# Editing a minibinder against Zophobas morio P2X purinoceptor 7-like

The starting design is a 79-residue minibinder that lays two helices against the P2X purinoceptor 7-like protein of Zophobas morio.

Target: MEGVCPYSFEPRYSQTNLEKKNPGDIDKFKGRTGNLLWCSCGFCVQMQTDMESICCNDFEQICTVMGSCDCITLHSSFEKVVLNIDTLTAARYHLLLHASSYEKERLKETTNNLWRHIAYKQFVYWINGWVPLGKHNRKIIPSCVIQKIREEYPEADNNYTGFIPTQGEDANYFD

Starting design: NNEEEEEELLEEYLFLTTPFKILVAFFLMDGKITKEEAQILYFAYDSLKKYFEEKGVDPELIKEFEEYFLSIKKLIESQ

Structure prediction before any mutation:
Amino acid sequence: MEGVCPYSFEPRYSQTNLEKKNPGDIDKFKGRTGNLLWCSCGFCVQMQTDMESICCNDFEQICTVMGSCDCITLHSSFEKVVLNIDTLTAARYHLLLHASSYEKERLKETTNNLWRHIAYKQFVYWINGWVPLGKHNRKIIPSCVIQKIREEYPEADNNYTGFIPTQGEDANYFD
Amino acid sequence: NNEEEEEELLEEYLFLTTPFKILVAFFLMDGKITKEEAQILYFAYDSLKKYFEEKGVDPELIKEFEEYFLSIKKLIESQ
Repeated sequence: MEGVCPYSFEPRYSQTNLEKKNPGDIDKFKGRTGNLLWCSCGFCVQMQTDMESICCNDFEQICTVMGSCDCITLHSSFEKVVLNIDTLTAARYHLLLHASSYEKERLKETTNNLWRHIAYKQFVYWINGWVPLGKHNRKIIPSCVIQKIREEYPEADNNYTGFIPTQGEDANYFD
Repeated sequence: NNEEEEEELLEEYLFLTTPFKILVAFFLMDGKITKEEAQILYFAYDSLKKYFEEKGVDPELIKEFEEYFLSIKKLIESQ
């Protein structure tokens, strides 16, 4: 299965070429940008779009995995599955076994952008029971999770591209 | 073409069972698999088995994965 991943490699924004993100068709998150009133887990951060302004408590699929924890990032296995560099290194080599020539070149770069990308994939697999999602079925990750991953693998200029929808693709949420 | 379809299913089986085995290895690094870690493995196993059955993966491969999982479950239960 060539090139399919739950959270595709993100292009970097340049300062002169910042694009407006496509608005999602999802109105239930409208008005979330600019505040944290929608966060019930206590660990969310403000995001640049309503589409990305989501909490782990917004999704029953995540709540099921979370159990009694207040936030999925407090789950005792979160660090080992999503943040641990040895786990991410093993995941990187596993991805290389199935990567296209382009993906192999990106996967050779051991930047924090790469480690965040792999961490996002690990989170999605964890929540989805390690079953593949299929091509172009990327999941938008809750802001609390995004923040923990960014803290572990920061971008030097603090400039993150966020979720960029591909052509003909709607936002895919858990549930 | 049955031969191509079987090869694709074998490749997918190997691709999906490898992360499961990696999780087991990392959870065991401290000598024990915790209850919370075990729940991750149980959920992943149940999900993967169902996925393989729906895709028509060779029953012998599904049996091999089940035997591996049962050995891990026995280890967890003996802690």

The binder's first helix runs past the target's H94 and H98 and on to K80, V81, D86, T87 and A90. Its second helix lies along the target's W126 to P132. The binder's D30 and E37 form salt bridges with the target's K80.

All structures and binding effects here are computed and would need experimental confirmation. Each mutant edits a binder residue in the baseline, the best design so far.

## F15N

The binder's F15 rests against the target's H94 and H98, and its backbone hydrogen-bonds to H94. In the F15N mutant, predicted binding is much weaker than in the baseline. No reliable pose emerges. Small, polar asparagine probably cannot cover the histidines as a phenyl ring does.

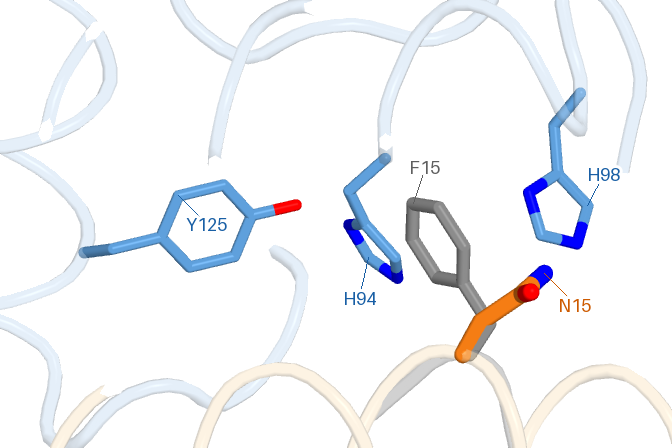
F15N laid onto the baseline pose near the target's H94, H98 and Y125, with the old side chain gray, the new one orange and target residues blue. The close-ups each come from a single predicted structure, whose polar contacts are dashed; the text follows the consensus of the predictions, so the two can differ.

## F15L

Leucine replaces the same ring beside the target's H94 and H98. Modelled binding after F15L is far worse than the baseline's. The binder's placement is again uncertain, which suggests that this spot needs the size or flat face of phenylalanine as well as hydrophobicity.

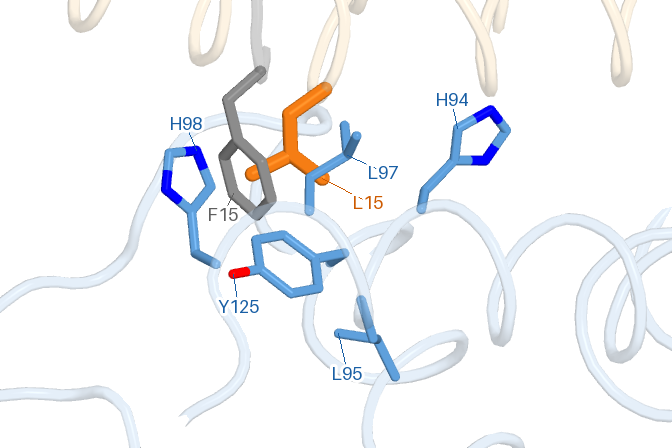
F15L with the target's H94, L95, L97, H98 and Y125.

## A44H

The binder's A44, in the second helix, sits against the target's W130. Per the model, A44H probably lowers affinity sharply. There is no dependable pose, perhaps because an imidazole cannot fit where a methyl group meets the tryptophan.

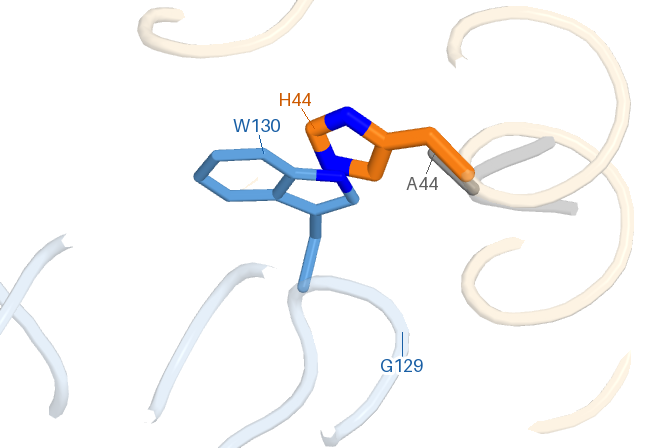
A44H beside the target's G129 and W130.

## L23V

The binder's L23 meets the target's W130 from the first helix. The L23V mutant is predicted to bind much more weakly than the baseline. Its docking is unresolved. Valine is shorter and less suited to helices, so it may fall short of the indole.

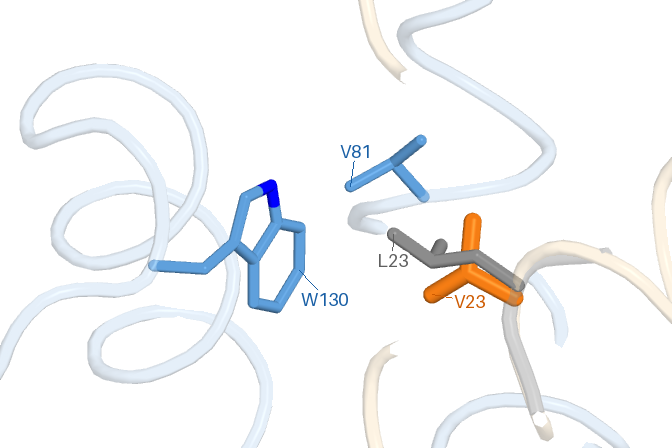
L23V laid onto the baseline pose near the target's V81 and W130.

## L23A

This edit trims the same leucine, which touches the target's W130, to a methyl group. Computed binding after L23A is far poorer than the baseline's. No convincing complex forms. Alanine favors helices, so lost packing is the likelier explanation for both shortened side chains.

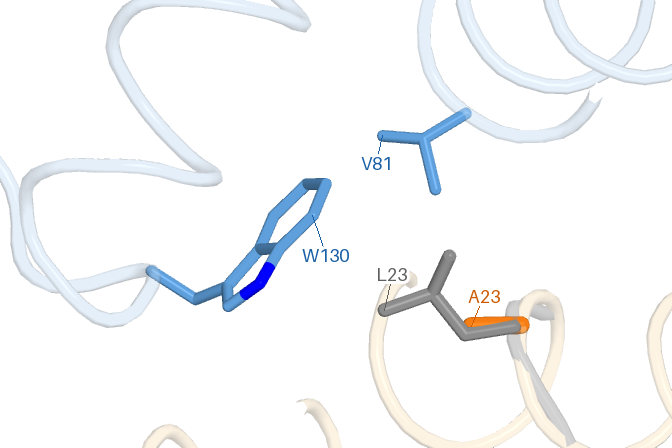
L23A laid onto the baseline pose near the target's V81 and W130.

## I40Y

The binder's I40, in the second helix, leans on the target's W126. The model suggests that I40Y greatly reduces affinity. It cannot place the mutant with confidence, possibly because tyrosine is too bulky for this space.

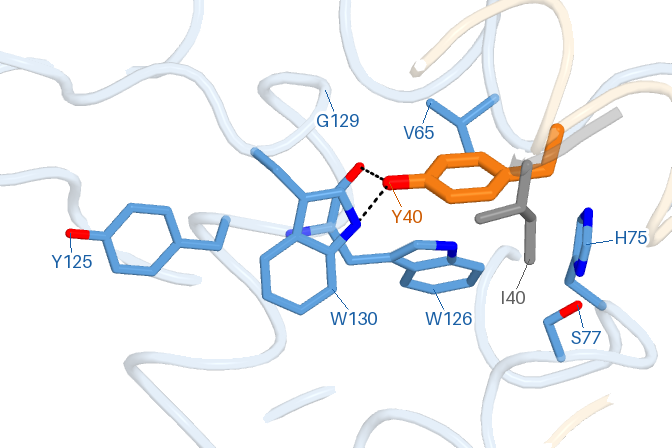
I40Y among the target's V65, H75, S77, Y125, W126, G129 and W130.

## F26H

The binder's F26 lies across the target's D86, T87 and A90. In the F26H mutant, the predicted association is much weaker than in the baseline. The pose is unreliable. A polar ring may be a poor partner for the methyl groups of the target's T87 and A90.

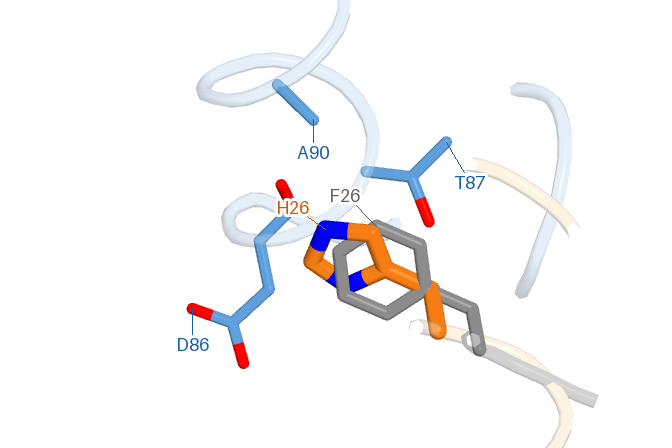
F26H facing the target's D86, T87 and A90.

## F26W

Tryptophan enlarges the ring that covers the target's D86, T87 and A90. Expected binding after F26W falls far below the baseline's. No trustworthy arrangement is found, and the indole may be too large to settle against this helix.

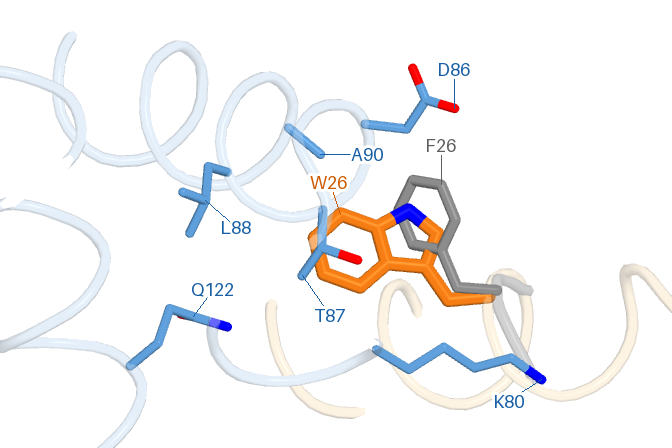
F26W laid onto the baseline pose near the target's K80, D86, T87, L88, A90 and Q122.

## E37S

The binder's E37 forms a salt bridge with the target's K80. According to the model, E37S probably costs a great deal of affinity. The binding mode becomes uncertain. Serine lacks both the charge and the reach of glutamate, so the salt bridge likely matters.

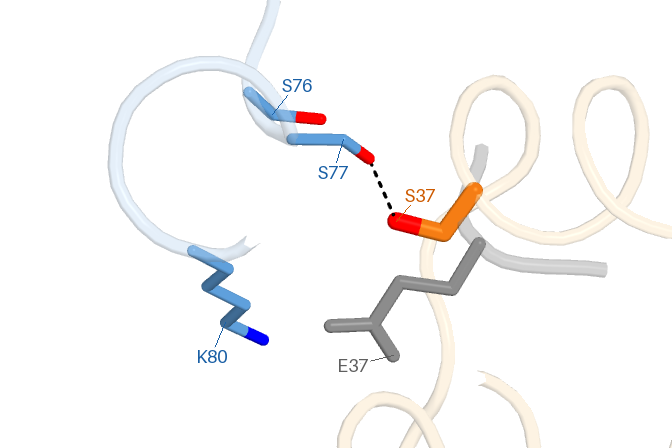
E37S near the target's S76, S77 and K80.

## I40L

Leucine replaces its isomer, the isoleucine touching the target's W126. The I40L mutant has a much weaker predicted hold than the baseline. It yields no credible pose. Size and hydrophobicity hardly change, so the different branching may be responsible.

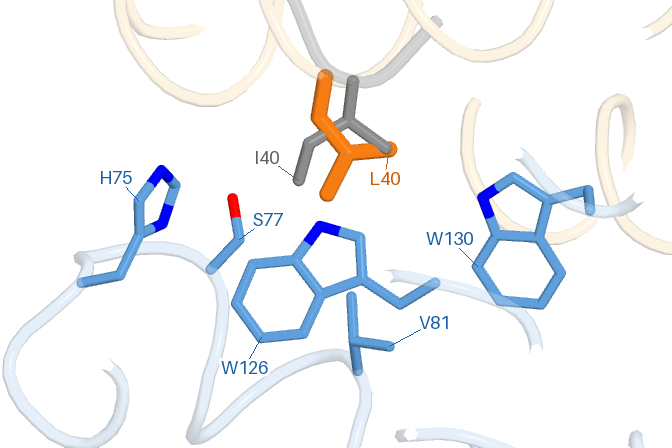
I40L with the target's H75, S77, V81, W126 and W130.

## I40S

The isoleucine against the target's W126 now becomes a small, polar residue. Modelled binding after I40S is about on par with the baseline's, and the edit is not kept. The binder's S40 only grazes the target's H75, S77 and W126. Close packing here thus seems dispensable. Tyrosine and leucine may intrude where serine leaves room, though the contacts do not establish this.

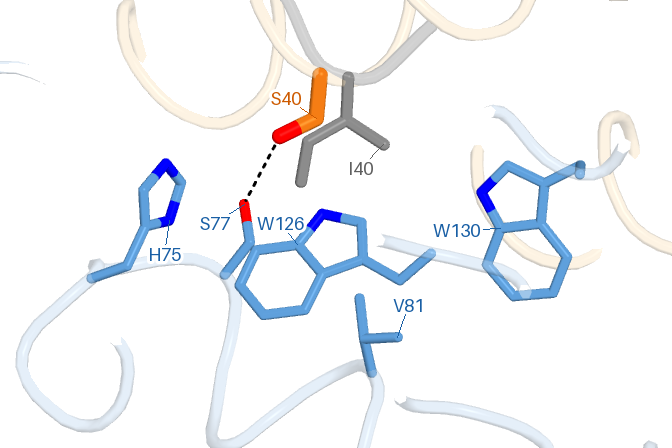
I40S with the target's H75, S77, V81, W126 and W130.

## P19Q

The binder's P19 sits within the first helix and touches the target's H94. Per the model, P19Q probably boosts affinity greatly, and this mutant becomes the baseline. The binder's Q19 reaches the target's Y125 and W130, while its I22 gains contact with the target's H94. Glutamine's long side chain can lie along aromatic rings. It also restores the backbone NH that proline lacks, which may let the helix sit better.

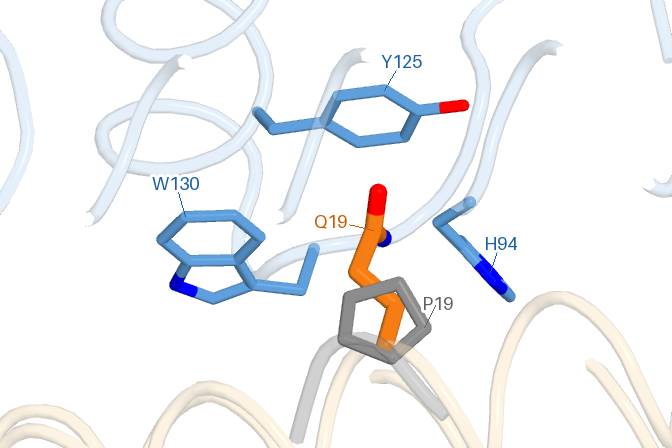
P19Q with the target's H94, Y125 and W130.

## F26I

With P19Q in place, isoleucine replaces the binder's F26, whose ring lies on the target's D86, T87 and A90. In the F26I mutant, predicted binding is stronger than in the baseline, so the edit is carried forward. The binder's I26 contacts the target's K80 and T87. The binder's M29 picks up the target's D86, while its F43 loses the target's N128. A compact, nonpolar side chain seems to fit better than a ring, although histidine and tryptophan were tried only before P19Q.

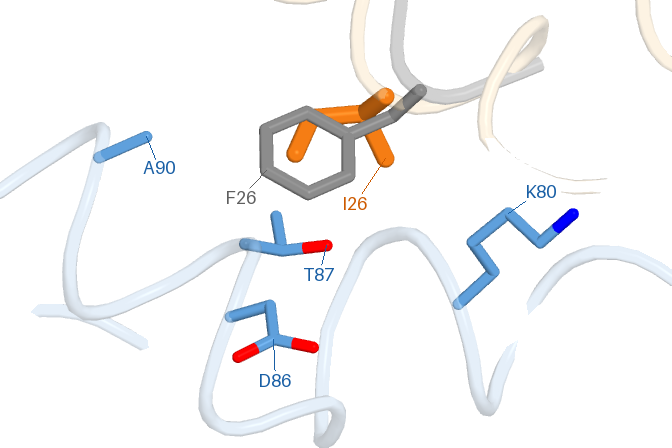
F26I with the target's K80, D86, T87 and A90.

## L14W

The binder's L14 only brushes the target's H98. Computed binding after L14W roughly matches the baseline's, and the edit is not kept. Tryptophan makes equally little contact, and the binder's F15 loses touch with the target's M1. The added bulk probably lies outside the interface.

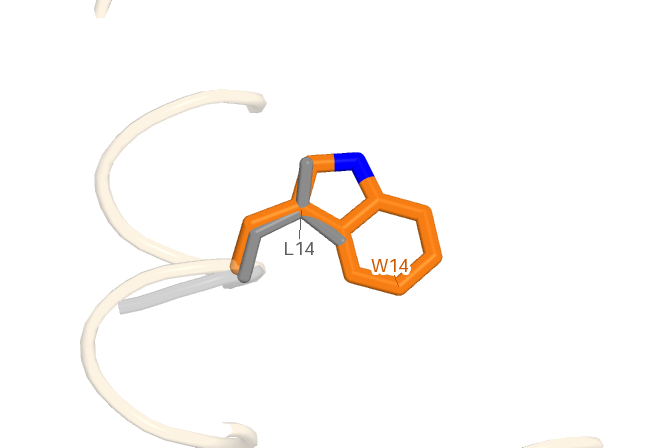
L14W, with no target residue close enough to be drawn.

## L23Y

A larger, aromatic residue replaces the binder's L23 against the target's W130. The model indicates that L23Y lowers affinity steeply. The binder's Y23 still touches W130 and adds a hydrogen bond to the target's Q122. The binder's I26, E36 and I40 gain the target's A90, S76 and S77, respectively. However, the binder's Q19 loses the target's Y125 and W130, and its F15 loses the target's M1. Tyrosine probably shifts the helix at a cost the new contacts cannot repay.

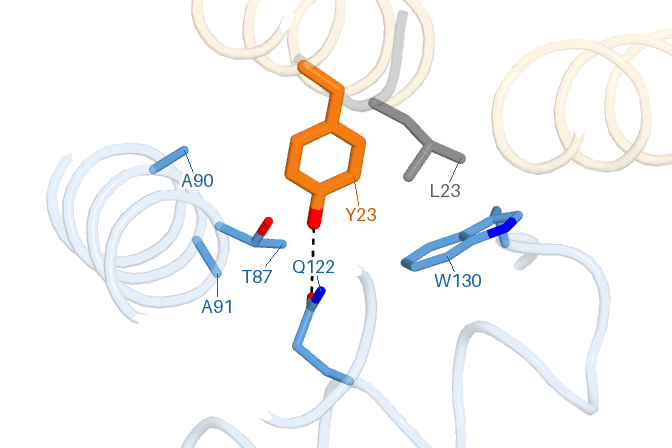
L23Y with the target's T87, A90, A91, Q122 and W130.

## L16K

The binder's L16 rests on the target's P132. The L16K mutant is expected to bind far more weakly than the baseline. No well-defined pose results. Lysine likely brings an unpaired charge to the nonpolar surface of this target loop.

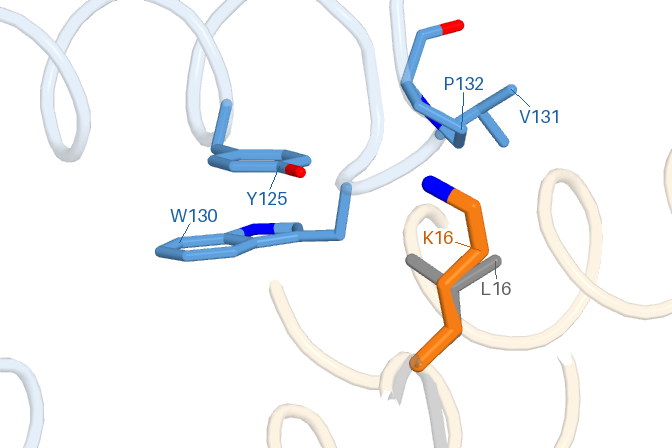
L16K laid onto the baseline pose near the target's Y125, W130, V131 and P132.

## L14V

Valine shortens the binder's L14, which lies at the edge of the target's H98. Predicted binding after L14V is about level with the baseline's, and the edit is left out. The contact stays marginal. With both larger and smaller residues tolerated, this position appears to contribute little.

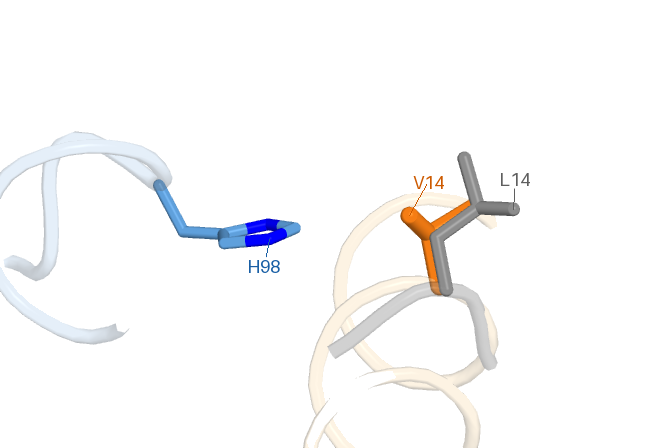
L14V near the target's H98.

## F27N

The binder's F27 covers the target's K80 and V81. Per the model, F27N probably weakens affinity severely. Asparagine loses V81 and scarcely reaches K80. The binder's F15 and M29 also lose the target's M1 and D86, respectively. The ring likely supplies a broad nonpolar face for the valine and the lysine's carbon chain.

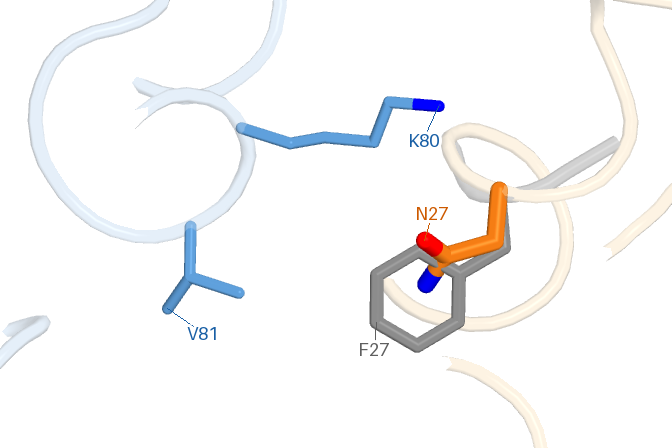
F27N with the target's K80 and V81.

## The resulting design

The best design overall is P19Q+F26I. Its predicted binding is far better than the starting design's, and its interface is modelled with confidence.

Final design: NNEEEEEELLEEYLFLTTQFKILVAIFLMDGKITKEEAQILYFAYDSLKKYFEEKGVDPELIKEFEEYFLSIKKLIESQ

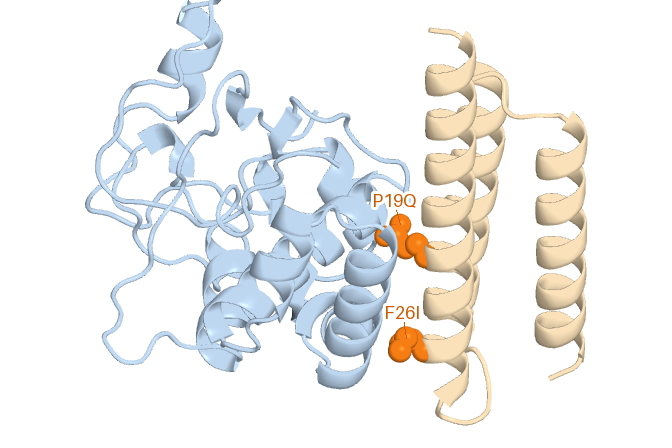
The whole final complex, with the target pale blue, the binder pale orange and the side chains that differ from the start as orange spheres.

## What the target wants from a binder

The predictions favor a largely nonpolar face with closely matched side chains. Phenylalanine is preferred at binder positions 15 and 27, against the target's H94 and H98 and its K80 and V81, respectively. Around the target's W130, they favor glutamine over proline at binder position 19, leucine at 23 and a small residue such as alanine at 44. Binder position 26 does best with compact isoleucine beside the target's T87, and 16 with a hydrophobic residue on the target's P132. The target's K80 appears to want an acidic partner at binder position 37. The binder's D30 also pairs with it but is not tested.

The predictions argue against shrinking the binder's F15, F27 or L23, enlarging its L23 or A44, putting histidine or tryptophan at 26, adding a positive charge at 16, or removing the negative one at 37. Binder position 40 accepts isoleucine or serine but not leucine or tyrosine, while 14 offers little to gain with the residues tried.